Nanobody swaps at the helical face of a DUF4168 protein

The surface this nanobody covers is almost entirely helical. It belongs to a DUF4168 domain-containing protein from an unclassified Gloeocapsa, and it mixes hydrophobic side chains with charged and polar ones. All structures here are computed, and each effect comes from comparing predicted interfaces rather than from measurement.

Target sequence: MYLRRLCYLTLIASLVTYSISISAQSVDEQQINMYAQAALEIETHRQRAYQEIQTILGKTPPPIVCNQPRSYNSLPAAAEKVAISYCQTSENIVEKSGLTVTEFNQITQKISEDQELERRVQNVIIELQKP

Starting nanobody: QVQLVESGGGLVQAGGSLRLSCAASRRLFIGTSVAWFRQAPGKEREFVAKIEWSGGTTTYGDSVKGRFTISRDKGKNTVYLQMDSLKPEDTAVYYCAAAGLFYYGTRPEDFKYWGQGTQVTVSS

Predicted starting complex, target first:
């Protein structure tokens, strides 16, 4: 068995990461709602950015991690510009939701490690998508 | 928590077609991607195709682009791989895989849930 750390493969995190101590306590219901709303809004921008970069490259885009500029700064200039714009938009969406970027990224990581939390987030997404 | 069951594999002559199905045990959500990978004996798993569940965005590996089509039926909670113009080099075990929520890569480590695989054999 080898170490597999899930990275933030989506471009949800900003270029600037501030360390904030997060307790081992579960994510509360308000944070789950803010996270789900932000993640849904970011998803539309992510799909658009992915398609644009794929078109520019003529092949599958590499993973783009917004708080890791090396994940996109070697792309052709047109594709890098799309990645930067997506990351700026994503940061703005997170900040408007009431979460810090650090909190958002930490919740993303916690979802990868906690199936019960993932299920709770999915249930909120279902509710948000009802007419 | 998601179980994936592949079906539709078998033996087919070169130039023929097959359609693979991947049924998910529960409803898939926005932010979930489903992919097909394949592995021939002695080779690493190769990305074949991916579909994002909600928006339907598709991505194809270079070796299958133009010949294979990935699709989904939300009502049946099922993903399909239509394989046309099959070649002997398409012979492999085909695996269905689903990413965790909001994971969007195409590498095997980006996928959390895996089916048991279905054999596709293309004879010359």
């Amino acid at each position: 068995m080898y170490l597999r750390r899930l990275c933030y493969l989506t471009l949800i995190a900003s270029l600037v990461t501030y360390s904030i101590s997060i307790s081992a306590q579960s994510v509360d219901e308000q944070q789950i709602n803010m996270y789900a709303q932000a993640a849904l809004e970011i998803e539309t921008h992510r799909q658009r950015a992915y398609q644009e970069i794929q078109t520019i490259l003529g092949k599958t885009p590499p993973p783009i991690v917004c708080n890791q500029p090396r994940s996109y700064n070697s792309l052709p200039a047109a594709a890098e510009k799309v990645a930067i714009s997506y990351c700026q938009t994503s940061e703005n969406i997170v900040e408007k939701s009431g979460l810090t970027v650090t909190e958002f990224n930490q919740i993303t990581q916690k979802i990868s490690e906690d199936q019960e939390l993932e299920r709770r987030v999915q249930n909120v997404i279902i509710e948000l998508q009802k007419p | 928590q998601v179980q994936l069951v592949e079906s539709g594999g078998g033996l087919v002559q070169a130039g023929g077609s097959l359609r693979l199905s991947c049924a998910a045990s529960r409803r898939l959500f926005i932010g979930t991607s489903v992919a097909w990978f394949r592995q021939a004996p002695g080779k690493e798993r190769e990305f074949v195709a991916k579909i994002e569940w909600s928006g339907g965005t598709t991505t194809y590996g270079d070796s299958v682009k133009g010949r294979f089509t990935i699709s989904r039926d939300k009502g049946k909670n099922t993903v399909y791989l239509q394989m046309d113009s099959l070649k002997p080099e398409d012979t492999a075990v085909y695996y269905c895989a689903a990413a965790g929520l909001f994971y969007y890569g195409t590498r095997p480590e980006d996928f959390k849930y895996w089916g048991q695989g279905t054999q596709v054999t293309v004879s010359s």

Numbering runs sequentially along each chain, with no antibody scheme. At the start, the binder's CDR1 loop meets target Leu40, Glu43, Gln122, Ile126 and Gln129. CDR2 faces target Arg46, Tyr50 and Gln51, while CDR3 spans the target from Ala39 and Glu43 to Glu118 and Ile125. Each step swaps binder residues in the template, meaning the best design so far, and is judged against it.

1. If the template acquires F29W, K50Y and G105D, which way would binding move? Prediction: probably nowhere, so the template stays. Binder Phe29 in CDR1 rests against target Gln122 and Ile126, whereas binder Lys50 and Gly105 have no lasting contact. The variant cannot be placed reliably, so contacts do not explain the level result.

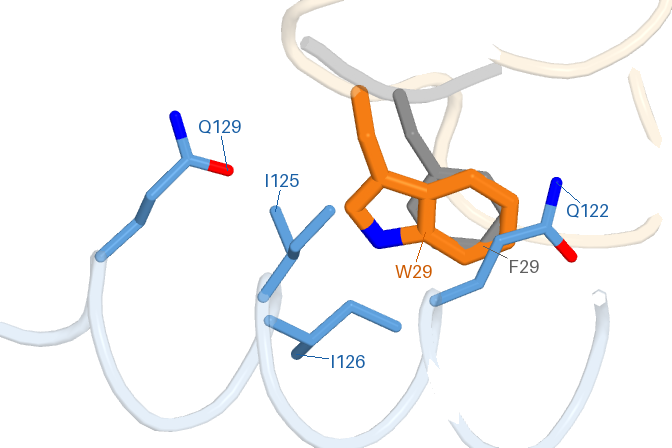
F29W beside target Gln122 and Ile126, with the old side chain gray, the new one orange and target residues blue. Only one of the repeated predictions is pictured each time, with dashes for its possible hydrogen bonds; some don't hold up in repeat predictions, and the text doesn't count them.

2. Is the variant with G55N, Y103F and G105L the better binder? Prediction: no, it is expected to be worse and is dropped. Binder Tyr103 in CDR3 lies against target Leu6 and Ser112, binder Gly55 grazes target Gln47, and binder Gly105 has no steady partner. The new contacts are uncertain, and no single swap can be blamed.

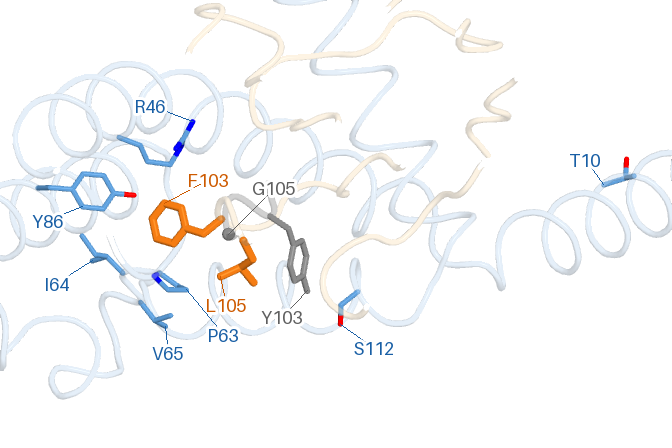
Y103F and G105L, with target residues including Thr10, Arg46 and Ser112.

3. Would replacing the template with the F102K variant improve the design? Prediction: no, a setback. Binder Phe102 in CDR3 sits on a hydrophobic patch formed by target Ala39 and Ile125. Lysine yields no dependable pose, plausibly because its flexible, charged chain is a poor substitute for a nonpolar ring there.

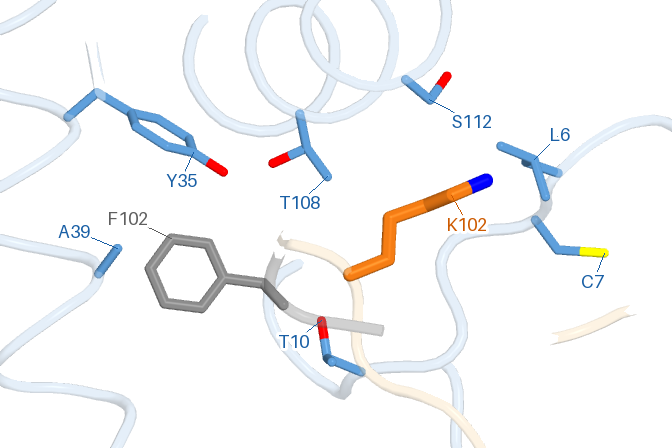
F102K laid onto the earlier design's pose, near target Tyr35 and Ala39.

4. Is the E52N variant worth making for tighter binding? Prediction: no, it probably binds worse. Binder Glu52 in CDR2 forms a salt bridge with target Arg46 while lying near the like charge of target Glu43. The neutral asparagine's placement is uncertain, but the result suggests that the attraction is worth more than the repulsion costs.

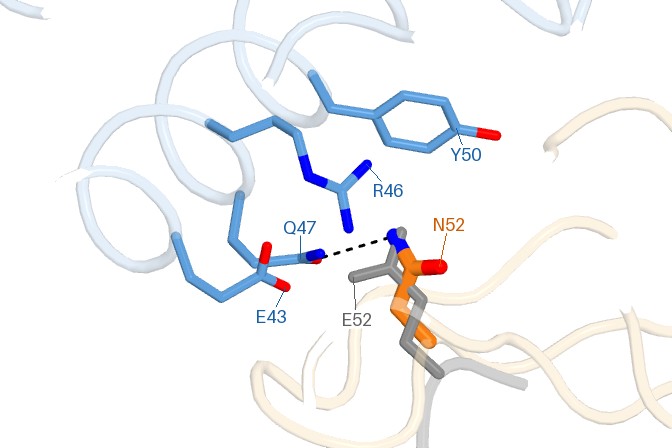
E52N among target Glu43, Arg46, Gln47 and Tyr50.

5. Suppose the template takes on F102G: where would binding go? Prediction: downward, most likely. Glycine leaves no side chain to cover target Ala39 and Ile125, and no trustworthy pose emerges. Lost packing and a looser CDR3 could both contribute.

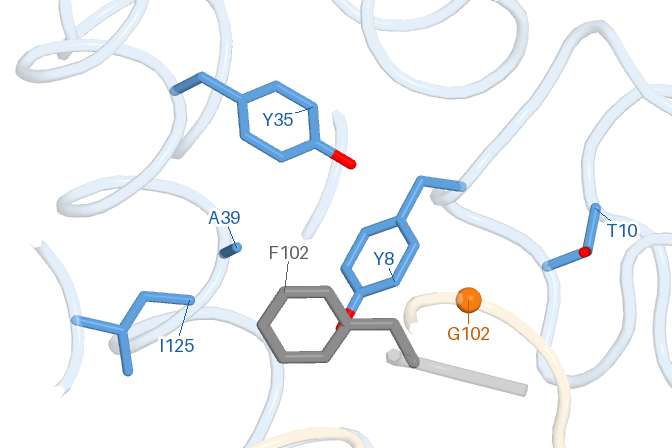
F102G with target Tyr35, Ala39 and Ile125.

6. Does A99S make a better binder? Prediction: yes, it is modelled as better and becomes the template. Neither residue at this CDR3 position keeps a contact with the target. Elsewhere, hydrogen bonds appear from binder Tyr103 to target Ser112 and from binder Lys112 to the backbone of target Ile111. Packing is lost between binder Ile30 and target Gln129, and between binder Tyr103 and target Leu6. The serine may act indirectly, by adjusting the loop.

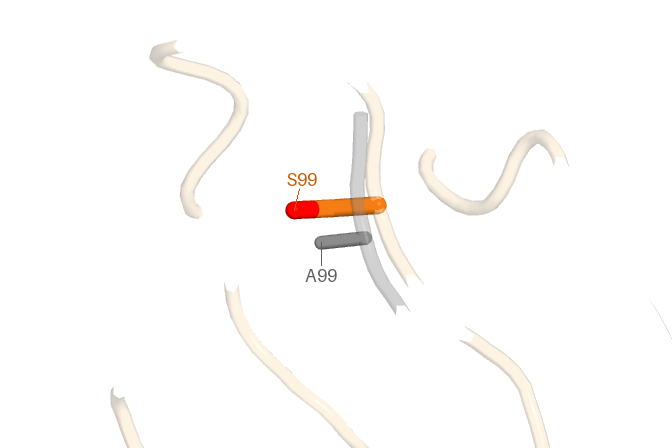
A99S, with no target residue close enough to be drawn.

7. Would moving to the F102Y variant be an improvement? Prediction: no, a large setback. In this template, binder Phe102 nestles against target Tyr35, Ala39 and Ile125. Tyrosine adds only a hydroxyl, yet the variant has no reliable pose, which suggests that the patch tolerates little extra length or polarity at the ring's tip.

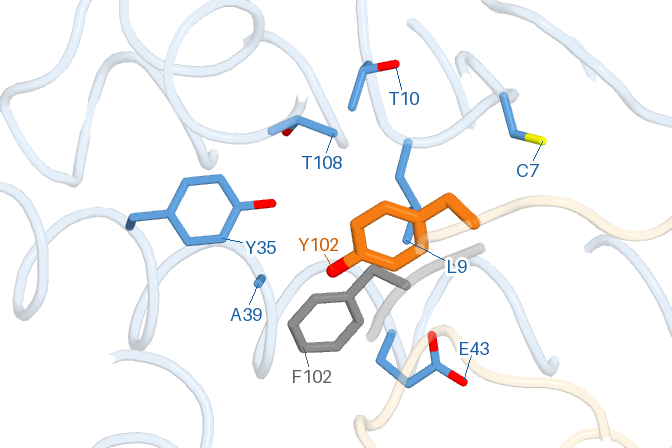
F102Y near target Tyr35, Ala39 and Glu43.

8. If tighter binding is the goal, does K112R merit synthesis? Prediction: yes, likely, and it is carried forward. Binder Lys112 in CDR3 forms a salt bridge with target Glu118 and a hydrogen bond to the backbone of target Ile111. Arginine keeps both, bonds to the backbone of target Ser112 too, and leans on target Gln115, probably because its broad guanidinium group can serve several partners. Binder Thr58 also gains a backbone hydrogen bond to target Thr60, while binder Tyr113 loses its bond to target Glu118.

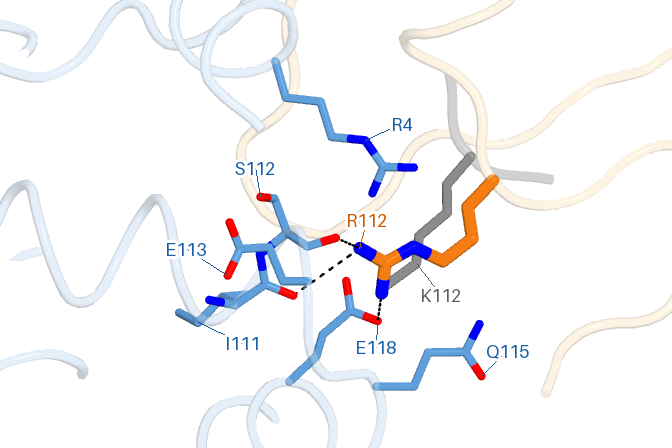
K112R with target Ile111, Ser112, Gln115 and Glu118.

9. With I30H added to the template, which direction would binding take? Prediction: most likely down. Binder Ile30 in CDR1 contacts target Leu40 and Glu43. Histidine keeps the first but trades the second for packing and a hydrogen bond with target Gln129. Binder Thr57 and Thr59 gain hydrogen bonds as binder Thr58 and Tyr103 lose theirs. The new polar contacts apparently do not repay what is lost.

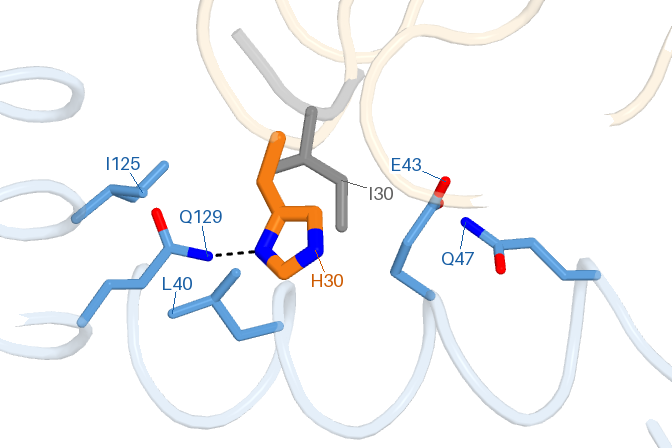
I30H beside target Leu40, Glu43 and Gln129.

10. Is the variant carrying F29Y, Y104F and D110E the better binder? Prediction: no, it is computed to be far worse. Binder Tyr104 in CDR3 hydrogen-bonds to target Glu43 and lies against target Arg46. Phenylalanine cannot make that bond, a plausible cause. However, binder Phe29, on target Gln122 and Ile126, and the noncontacting binder Asp110 change too, and the new pose is unresolved.

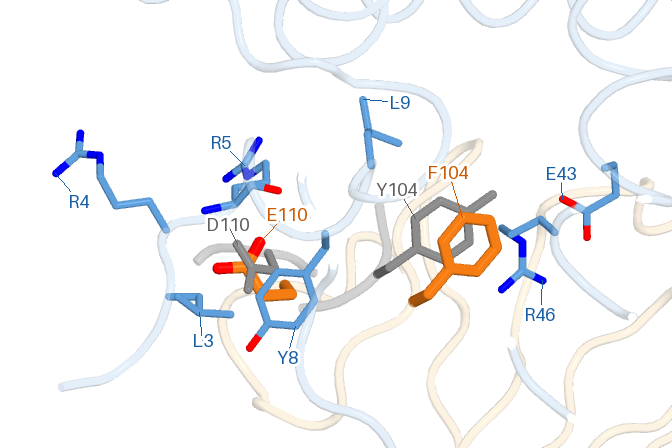
Y104F and D110E, with target residues including Glu43 and Arg46.

11. Would exchanging the template for the G55T variant help? Prediction: no, it is a setback. Binder Gly55 in CDR2 only brushes target Gln47, and threonine packs against it. The pose shifts, adding contacts from binder Arg112 and Tyr113 but breaking the backbone hydrogen bond from binder Thr58 to target Thr60. That rearrangement may cost more than the added contacts return.

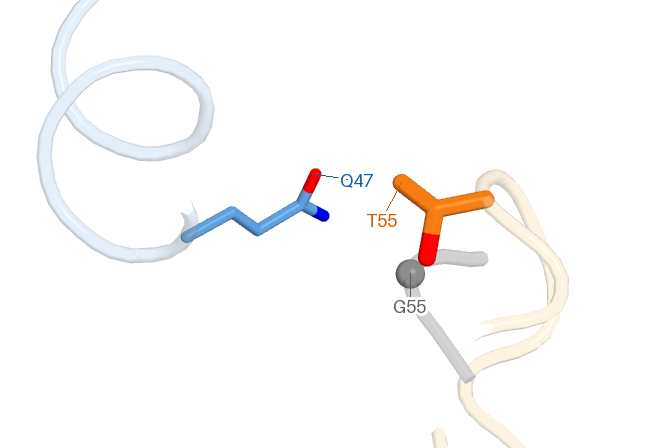
G55T next to target Gln47.

12. Is Y104G worth synthesizing for a tighter hold? Prediction: no, it probably binds far worse. Glycine removes both the hydroxyl that bonds to target Glu43 and the ring that meets target Arg46. The variant has no clear pose, consistent with binder Tyr104 serving as an anchor.

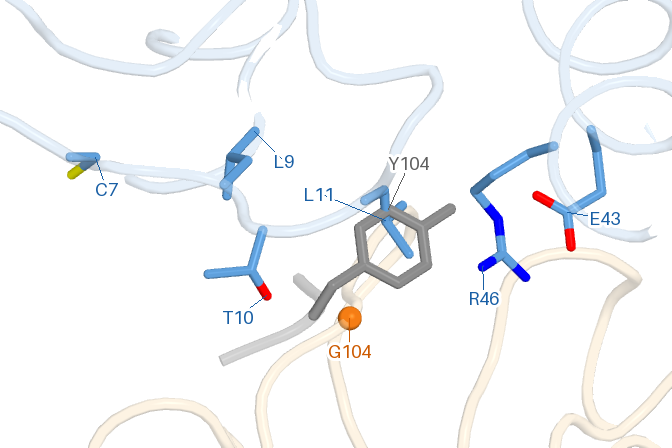
Y104G with target Thr10, Glu43 and Arg46.

13. If the template gains Y103M, how would binding respond? Prediction: upward, most likely, and the swap is kept. Binder Tyr103 packs against target Ser112 and hydrogen-bonds to it, whereas methionine hardly reaches it. Binder Arg112 gains packing against target Glu118, but the contacts do not clearly account for the improvement.

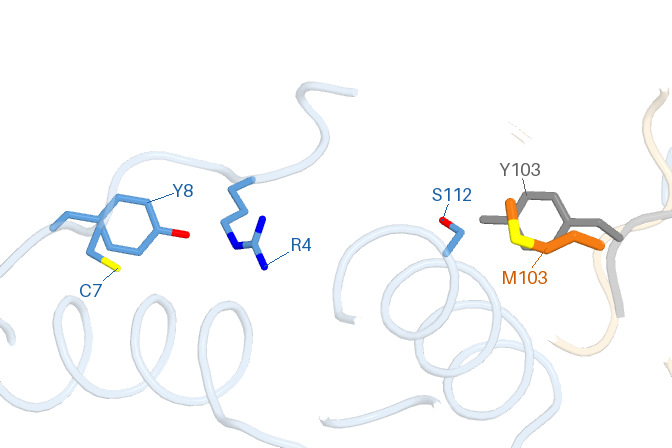
Y103M near target Arg4, Cys7, Tyr8 and Ser112.

14. Do G55W, L101I and Y113R together give a better binder? Prediction: no, a comparable one, so the template stands. Binder Trp55 goes beyond glycine's light touch, covering target Glu43, Thr44 and Gln47 and hydrogen-bonding to the first. In CDR3, binder Ile101 retains leucine's backbone hydrogen bond and packing with target Glu118 but loses target Val121 and Ile125. Binder Arg113 gives up tyrosine's faint contact with target Glu118. Gains and losses may cancel.

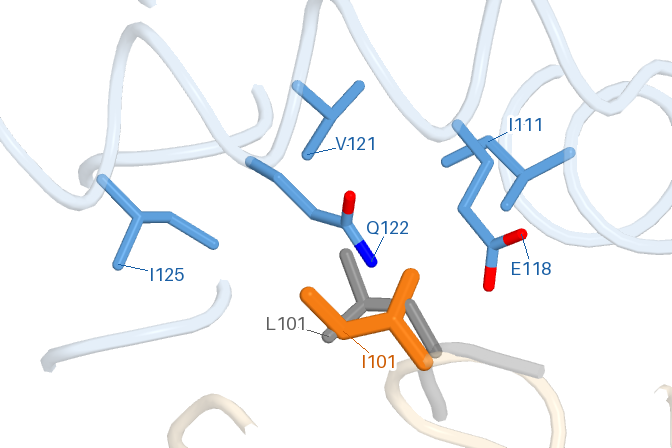
L101I among target Glu118, Val121 and Ile125.

15. Would adopting G55W, T57P and Y113R improve on the template? Prediction: yes, an improvement, and all three are carried forward. The pose shifts, and light CDR2 contacts become packing: binder Trp55 lies across target Gln47, Tyr50 and Gln51, and binder Pro57 meets target Tyr50. Binder Arg113 just grazes target Gln115, while binder Leu101 loses its contacts with target Glu118 and Ile125. Fuller coverage by CDR2 may explain the gain, though no swap is isolated.

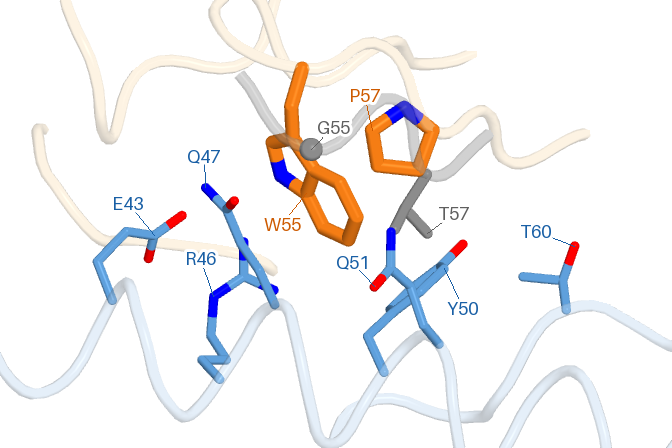
G55W and T57P with target Gln47, Tyr50 and Gln51.

16. Is a variant with F29L, L101I and D110E worth making for stronger binding? Prediction: yes, likely so, and it becomes the template. Binder Leu29 keeps phenylalanine's partners, target Gln122 and Ile126, and binder position 110 still has no steady contact. Where binder Leu101 touches target Ile111 and Val121, isoleucine meets target Glu118 and Gln122 and restores the backbone hydrogen bond to that glutamate. The bond may help, but credit belongs to the set.

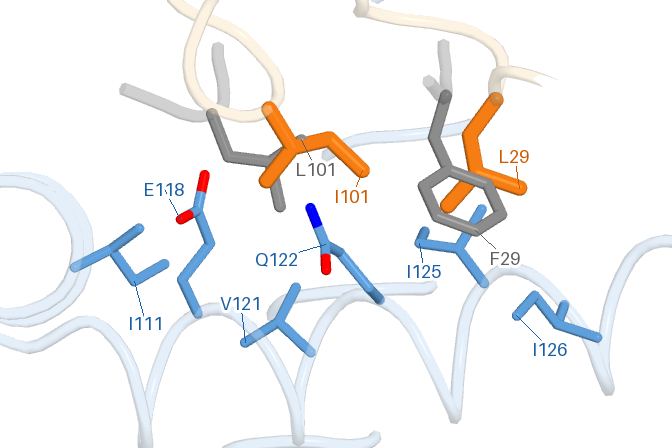
L101I and F29L with target Glu118, Gln122 and Ile126.

17. Were the template to acquire E52D, W55S and F102N, where would binding head? Prediction: sharply downward, most likely. These swaps shorten the acid paired with target Arg46, remove the ring over target Gln47, Tyr50 and Gln51, and offer a polar amide to target Ala39 and Ile125. Any of them could hurt, and the variant cannot be positioned with confidence.

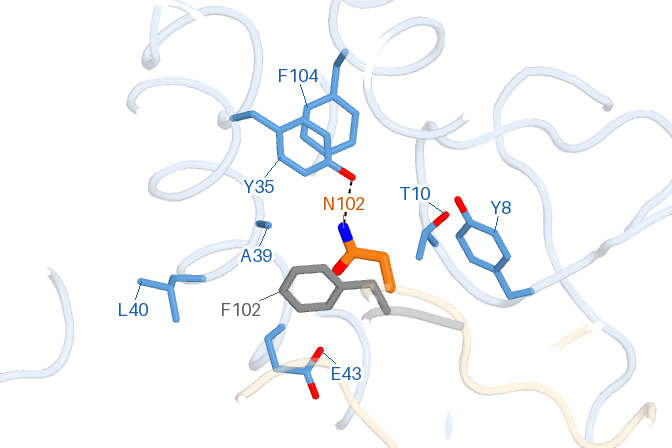
F102N near target Tyr35, Ala39 and Leu40.

18. Is the Y104M variant the better binder here? Prediction: no, it is expected to be far worse. Methionine preserves tyrosine's packing against target Arg46 but loses the hydrogen bond to target Glu43. New packing between binder Phe102 and target Tyr35 does not compensate, suggesting that position 104 needs the hydroxyl, the ring or both.

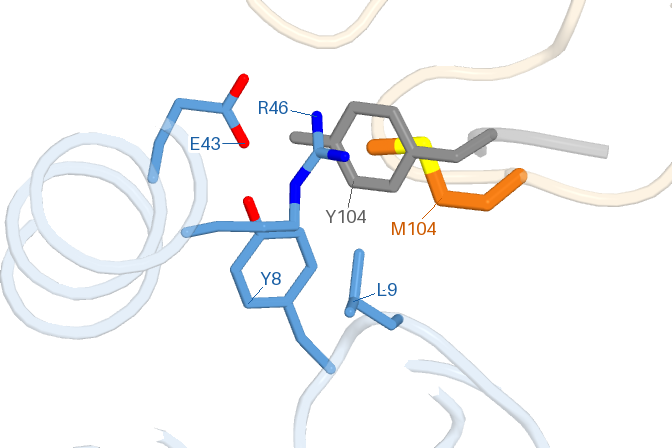
Y104M beside target Glu43 and Arg46.

The best design overall comes from step 16 and carries F29L, G55W, T57P, A99S, L101I, Y103M, D110E, K112R and Y113R. It is predicted to bind far better than the starting nanobody, and its interface is modelled with confidence.

Final nanobody: QVQLVESGGGLVQAGGSLRLSCAASRRLLIGTSVAWFRQAPGKEREFVAKIEWSWGPTTYGDSVKGRFTISRDKGKNTVYLQMDSLKPEDTAVYYCAASGIFMYGTRPEEFRRWGQGTQVTVSS

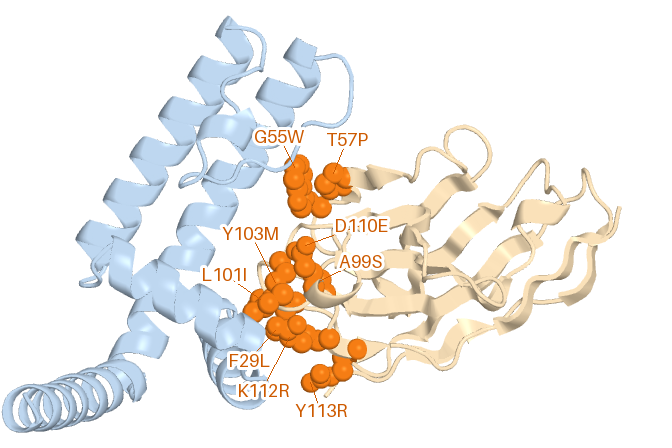
The whole final complex, with the target pale blue, the binder pale orange and side chains that differ from the start as orange spheres.

Against this target, the predictions favor keeping two aromatic residues in CDR3: binder Phe102 on target Ala39 and Ile125, and binder Tyr104 against target Glu43 and Arg46. They also favor complementary charges, with binder Glu52 pairing with target Arg46, and binder Arg112 engaging target Glu118 and the backbone of target Ile111 and Ser112.

Around that core, the predictions favor hydrophobic side chains at binder positions 29, 30 and 101. Binder Trp55 and Pro57 cover the helix around target Tyr50, although their support comes only from combined swaps. Binder Ser99 and Met103 each help despite little direct contact.

The predictions argue against lysine, glycine or even tyrosine at binder position 102, and against giving up binder Tyr104. They also disfavor asparagine at binder position 52, histidine at 30 and threonine at 55. The last two both add contacts yet are predicted to bind worse, so a new contact has to be weighed against what the rest of the interface loses.